# Reshaping a nanobody against an iron-molybdenum cofactor biosynthesis protein

The target is an iron-molybdenum cofactor biosynthesis protein from a candidate division WOR-3 bacterium: MIKKIATASEDGKVLSSHFGRAKGFVIIEVENSEIKSISFVPNSEPCGNHECDEYHGEHHSRGSKHERILKNLEGVDIVIAGGMGGAIYEELKRAGKQVFITDQRDIMEAIKLLLEGKLDNLEELLH

The starting binder is a 113-residue nanobody: QVQLVESGGGLVQPGRSLRLSCAASGYSSSIILMAWYRQAPGKQRELVASITSEELTAYADSVKGRFTISRDNGKNTVYLQMNSLKPEDTAVYYCNVDNLDYWGQGTQVTVSS

Numbering runs sequentially along each chain, without an antibody scheme. At the outset, the binder's CDR1 meets target loop residues E10, D11, G12 and K23 and shares target F40 with CDR3. CDR2 covers a hydrophobic patch formed by target I28, I35, I38 and M108.

All structures and binding effects here are model predictions, and experiments might show otherwise. Each trial alters the parent sequence, meaning the best design so far, and only improvements are carried forward.

## The hydrophobic patch and its surroundings

Trial 1 makes the swaps S30L/I31V/L56K. For this variant, we'd expect much weaker binding than the parent sequence's. No reliable bound structure emerges. Binder L56 normally rests against target I28, I35, I38 and M108, so burying a charged lysine there is a plausible cost, though the other swaps may contribute.

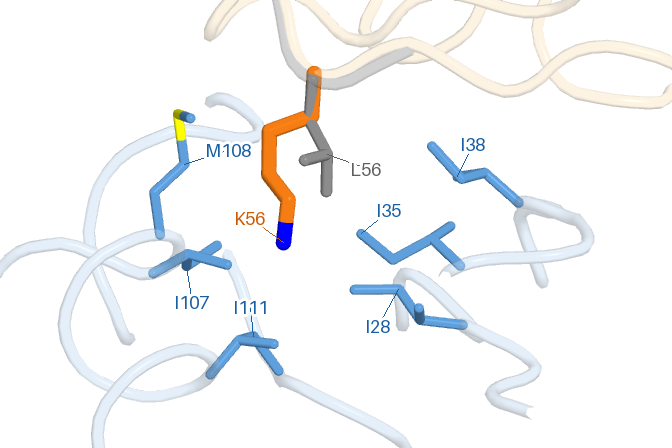
L56K is laid onto the parent's pose near target I28, I35, I38 and M108, with the old side chain gray, the new one orange and target residues blue. The close-ups each come from a single predicted structure, whose polar contacts are dashed; the discussion ignores those that don't recur across predictions.

Trial 2 is I32V/L33F/D98I. Taken together, these swaps appear to strongly disfavor predicted binding. All three original residues touch target F40, and binder D98 also forms a salt bridge with target K23. The variant's placement is uncertain, but reshaping this cluster while removing its charge may spoil the fit.

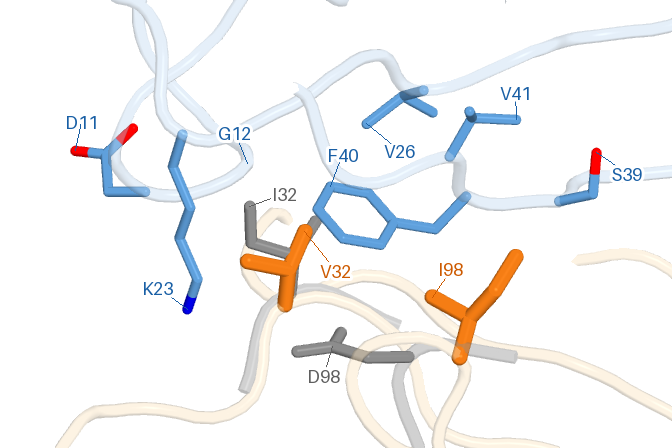
I32V and D98I are overlaid on the parent's pose beside target K23 and F40.

Bearing E54L/N99R in trial 3, the binder is predicted to bind less strongly. Leucine at 54 removes an acid near target D106 and adds contact with target G12 and I107, while R99 settles against target F40. However, a hydrogen bond to the target M108 backbone disappears, as does the salt bridge from binder D61 to target K36. Those losses may outweigh the added packing.

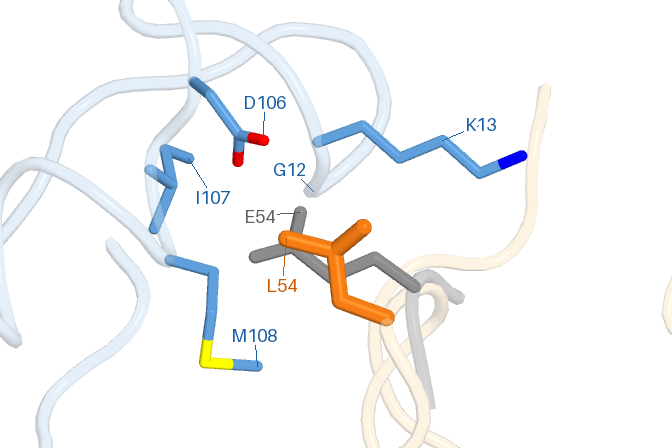
E54L is shown with target G12, K13, D106, I107 and M108.

Trial 4 introduces S53R/A58K. Put simply, the modelled binder sticks far less tightly. In the parent sequence, S53 hydrogen-bonds to the target D11 backbone and A58 lies against target S37 and I38. Long cationic side chains may crowd these spots, though there is no dependable pose to check.

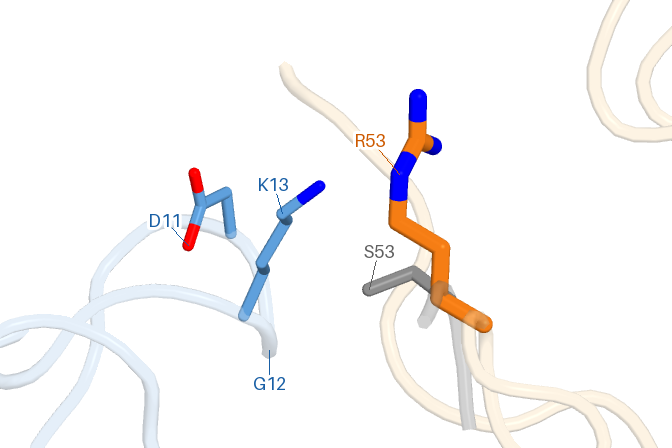
S53R appears beside target D11, G12 and K13.

## CDR2 and the target loop around G12

On the matter of T57F, trial 5, predicted binding improves greatly, and the swap joins the parent sequence. Both side chains only graze target I35 and I38, so direct contact does not explain the gain. Nearby, binder T52 gains a hydrogen bond to the target G12 backbone and S53 meets target K13. Binder L33 and T52 leave target I38, and I32 leaves target G12. Phenylalanine may act by shifting how the loop sits.

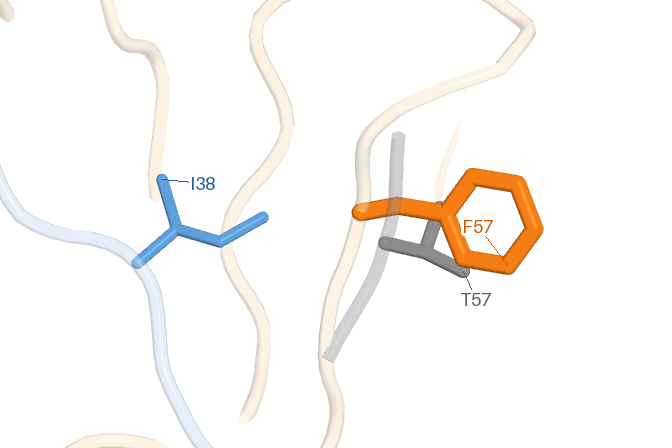
T57F is shown with target I38.

Trial 6 combines T52I/E55L/A58P, for which we'd expect binding far weaker than the parent sequence's. I52 reaches target I38 but loses the hydrogen bond to target G12, and L55 largely withdraws from target M108. P58 adds contact with target K36, yet proline also restricts the backbone. Any of the three could be responsible.

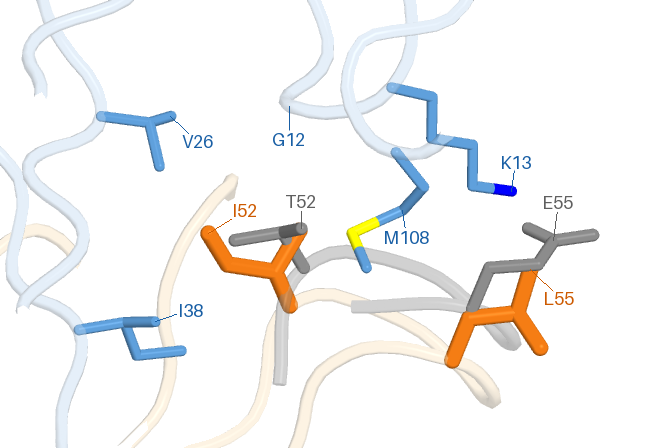
T52I and E55L appear among target G12, V26, I38 and M108.

Taken as a set, S30R/T52L/S53N in trial 7 appears to favor binding in the model, and all three swaps are kept. R30 retains its backbone hydrogen bond to target K23 and adds contact with the acidic target D11. L52 still lies against target G12 and V26, while N53 takes over hydrogen bonding to the G12 backbone. Binder E55 also gains a salt bridge with target K13. The labor seems usefully divided between a nonpolar residue and a polar neighbor.

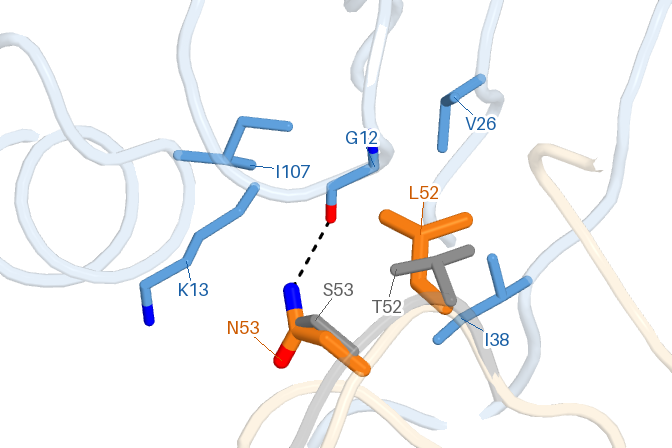
T52L and S53N are drawn with target G12, K13 and V26.

## CDR1 and CDR3 around target K23 and F40

Carrying D98T/N99A in trial 8, the binder is expected to bind far less strongly. In the current parent sequence, both positions touch target F40, and N99 hydrogen-bonds to its backbone. The variant cannot be placed with confidence, but alanine has no side-chain group to make such a bond.

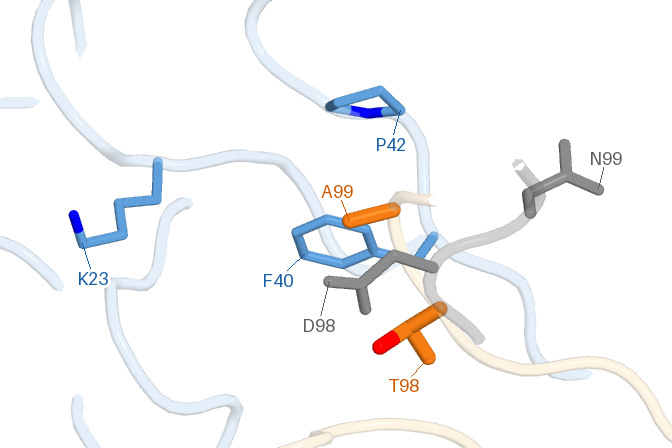
D98T and N99A are shown near target K23, F40 and P42.

Trial 9 is S29G/R30K. Simply put, the modelled binder sticks about as before, so the parent sequence stays. G29 gives up a hydrogen bond to target K23, while K30 reproduces arginine's contacts with target D11 and K23. This suggests that the serine's bond is dispensable and that either cation serves at 30.

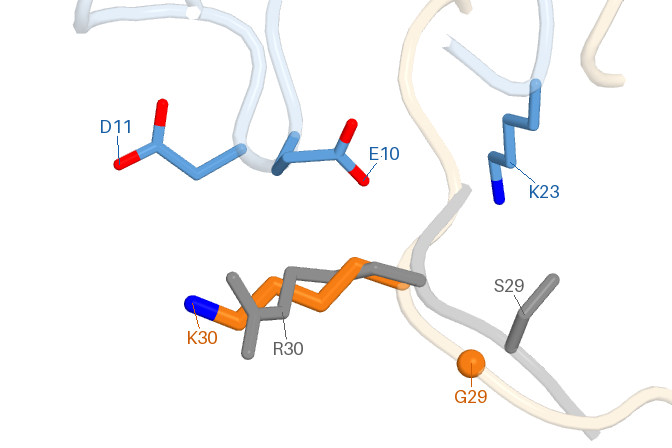
S29G and R30K appear beside target E10, D11 and K23.

As for I32R/S50Y/D98Y, trial 10, predicted binding suffers badly. Beforehand, binder I32 fits among target E10, D11, K23 and F40, S50 hydrogen-bonds to the target I38 backbone, and D98 touches target F40. Three larger side chains may overfill this region, though no trustworthy structure confirms it.

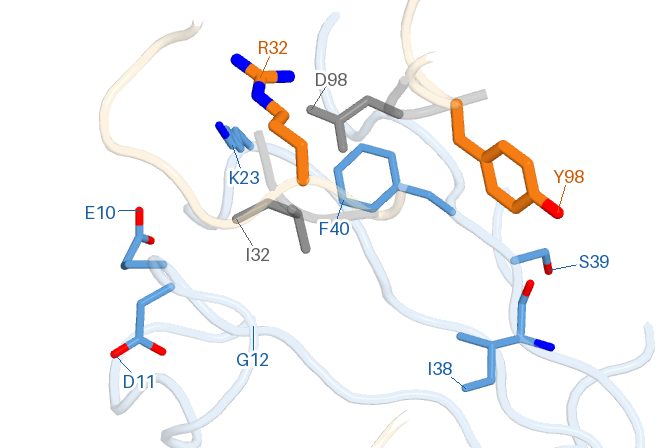
I32R and D98Y are laid onto the parent's pose near target E10, D11, K23 and F40.

For the L33F/L52Q variant of trial 11, we'd expect much weaker binding. Binder L33 lies along target I38, S39 and F40, and L52 covers target G12 and V26. The new arrangement is unresolved, but a ring may be too bulky at 33, and an amide may suit the nonpolar surface at 52 poorly.

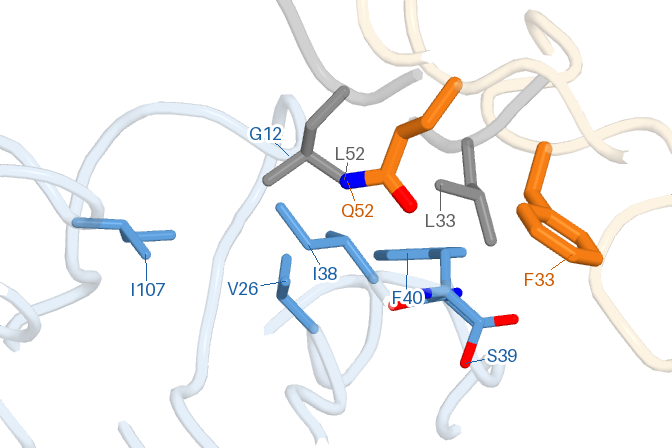
L33F and L52Q are drawn with target G12, V26, I38 and F40.

Taken on its own, L100E in trial 12 appears roughly neutral for predicted binding and is not kept. Neither residue makes lasting contact with the target, which probably explains why a new charge matters so little.

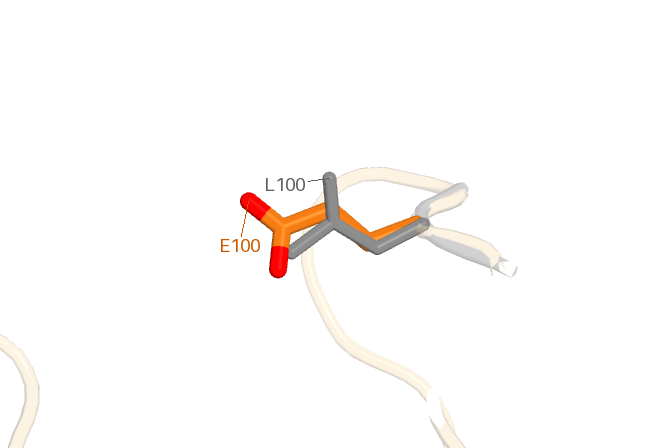
L100E is shown with no target residue close enough to draw.

Bearing L33N/Y59R/D98T in trial 13, the binder is predicted to bind much less strongly. No convincing pose results. Binder Y59 only skims target K36, so suspicion falls more on the two positions touching target F40, where N33 would put a polar group against a largely hydrophobic surface.

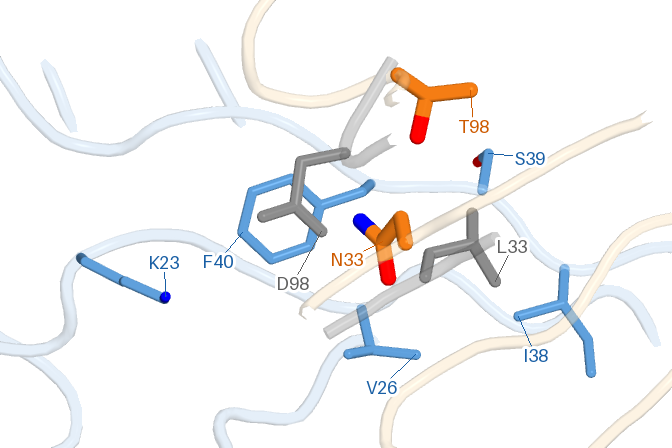
L33N and D98T are overlaid on the parent's pose by target I38, S39 and F40.

## The target's strands and flanking loops

Trial 14 brings L52I/E55Q/A58G. Put simply, the modelled binder holds on far less tightly. Neutral Q55 trades the salt bridge with target K13 for contact with target M108, and G58 no longer rests on target S37. I52 reaches target I38, but binder L33 loses it. As in trial 6, isoleucine arrives with swaps at 55 and 58, so their effects cannot be separated.

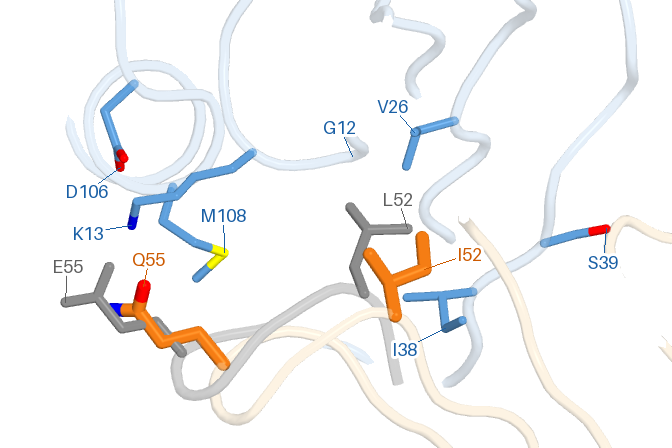
L52I and E55Q appear with target K13, V26, I38 and M108.

With N53H/F57L/D98Y in trial 15, computed binding suffers severely. H53 touches target K13 instead of hydrogen-bonding to target G12, and CDR1 loses contacts with target E10, D11 and K23. L57 remains peripheral and Y98 still meets target F40. Both the missing G12 bond and the removal of binder F57 are plausible causes.

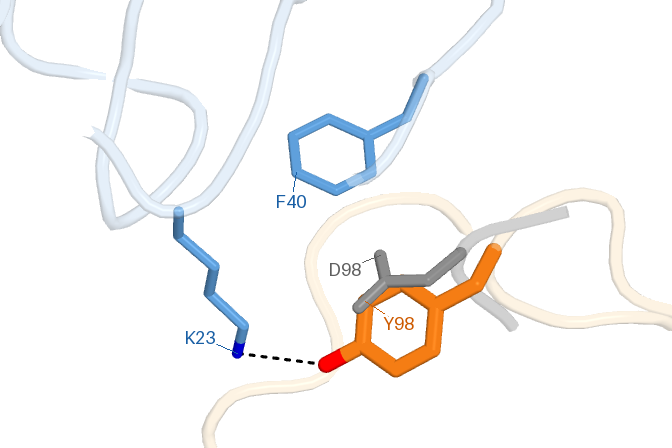
D98Y is shown beside target K23 and F40.

For L33V/L56M, trial 16, we'd expect stronger binding than the parent sequence's, and both swaps are carried forward. V33 keeps target I38 and F40 while exchanging target S39 for V26. M56 keeps target I107 and M108 and also reaches I28 and I35. Flexible methionine may span this patch better, though the gain belongs to the pair.

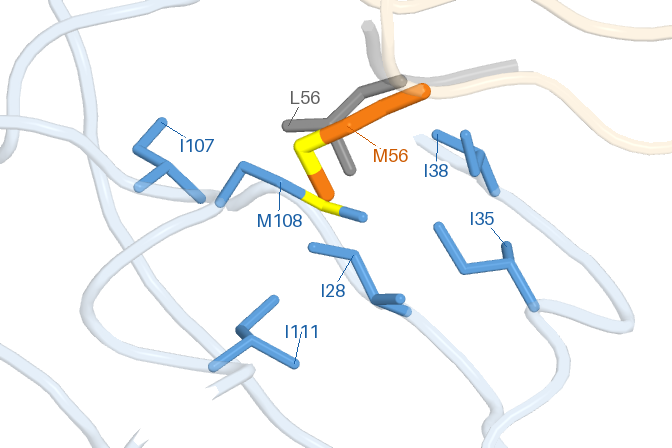
L56M is drawn among target I28, I35, I107 and M108.

Taken together, S29F/I32K/F57T in trial 17 appears to strongly disfavor predicted binding. F29 touches target K23 without the former hydrogen bond, and K32 exchanges target D11 for S9. T57 makes the same glancing contacts as phenylalanine, but it undoes the swap from trial 5, which may explain much of the drop.

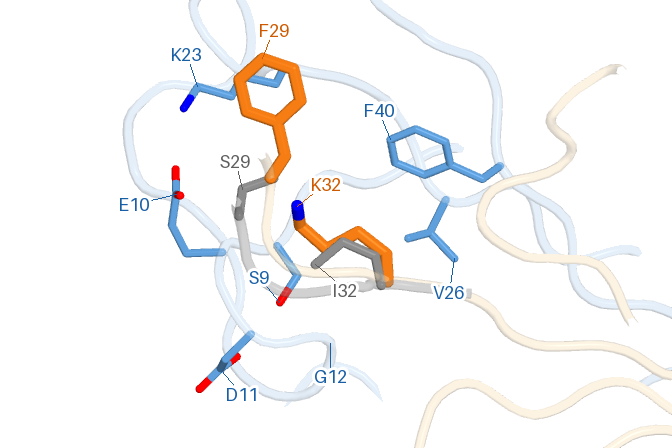
S29F and I32K appear near target S9, E10, D11, K23 and F40.

Carrying S29G/I32N/D98E in trial 18, the binder is expected to bind far less strongly. G29 and N32 both disengage. Although E98 hydrogen-bonds to the target F40 backbone, binder V33 loses target V26 and F40, and S50 loses its bond to target I38. Since S29G is tolerated in trial 9, the other swaps are likelier causes.

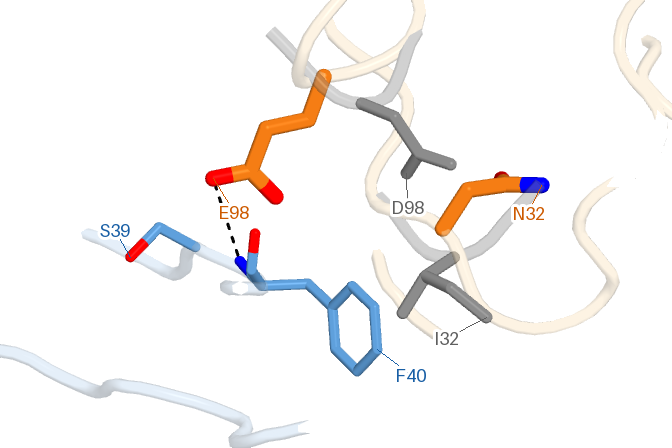
I32N and D98E are shown by target S39 and F40, with the old binder laid onto the new pose.

## What this target wants from a binder

The best design carries S30R/L33V/T52L/S53N/L56M/T57F and is predicted to bind far better than the start: QVQLVESGGGLVQPGRSLRLSCAASGYSSRIIVMAWYRQAPGKQRELVASILNEEMFAYADSVKGRFTISRDNGKNTVYLQMNSLKPEDTAVYYCNVDNLDYWGQGTQVTVSS

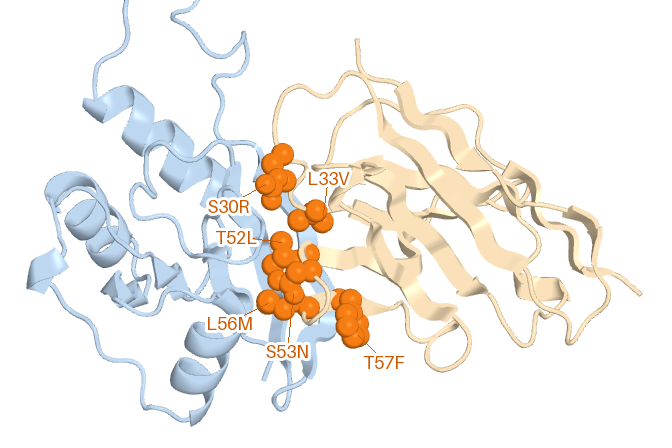
The whole final complex shows the target in pale blue and the binder in pale orange, with side chains that differ from the start as orange spheres.

The predictions favor moderately sized nonpolar side chains at the center of the interface: binder I32 and V33 around target F40, L52 against target G12 and V26, and M56 across target I28, I35, I107 and M108. They also favor F57, the only gain traced to a single swap, although it hardly touches the target.

Around that center, they favor small polar residues that bond to the target's backbone, with binder S50, N53 and N99 meeting target I38, G12 and F40, respectively. Complementary charges complete the fit: arginine or lysine at 30 near target D11, and glutamates at 54 and 55 beside target K13. Binder positions 29 and 100 look more forgiving.

The predictions argue against polar or charged residues at 32, 33 and 56, bulky rings at 33 and 50, and replacing A58 or D98. These cautions come from combined swaps, so each is a reasonable suspicion that still needs a trial of its own.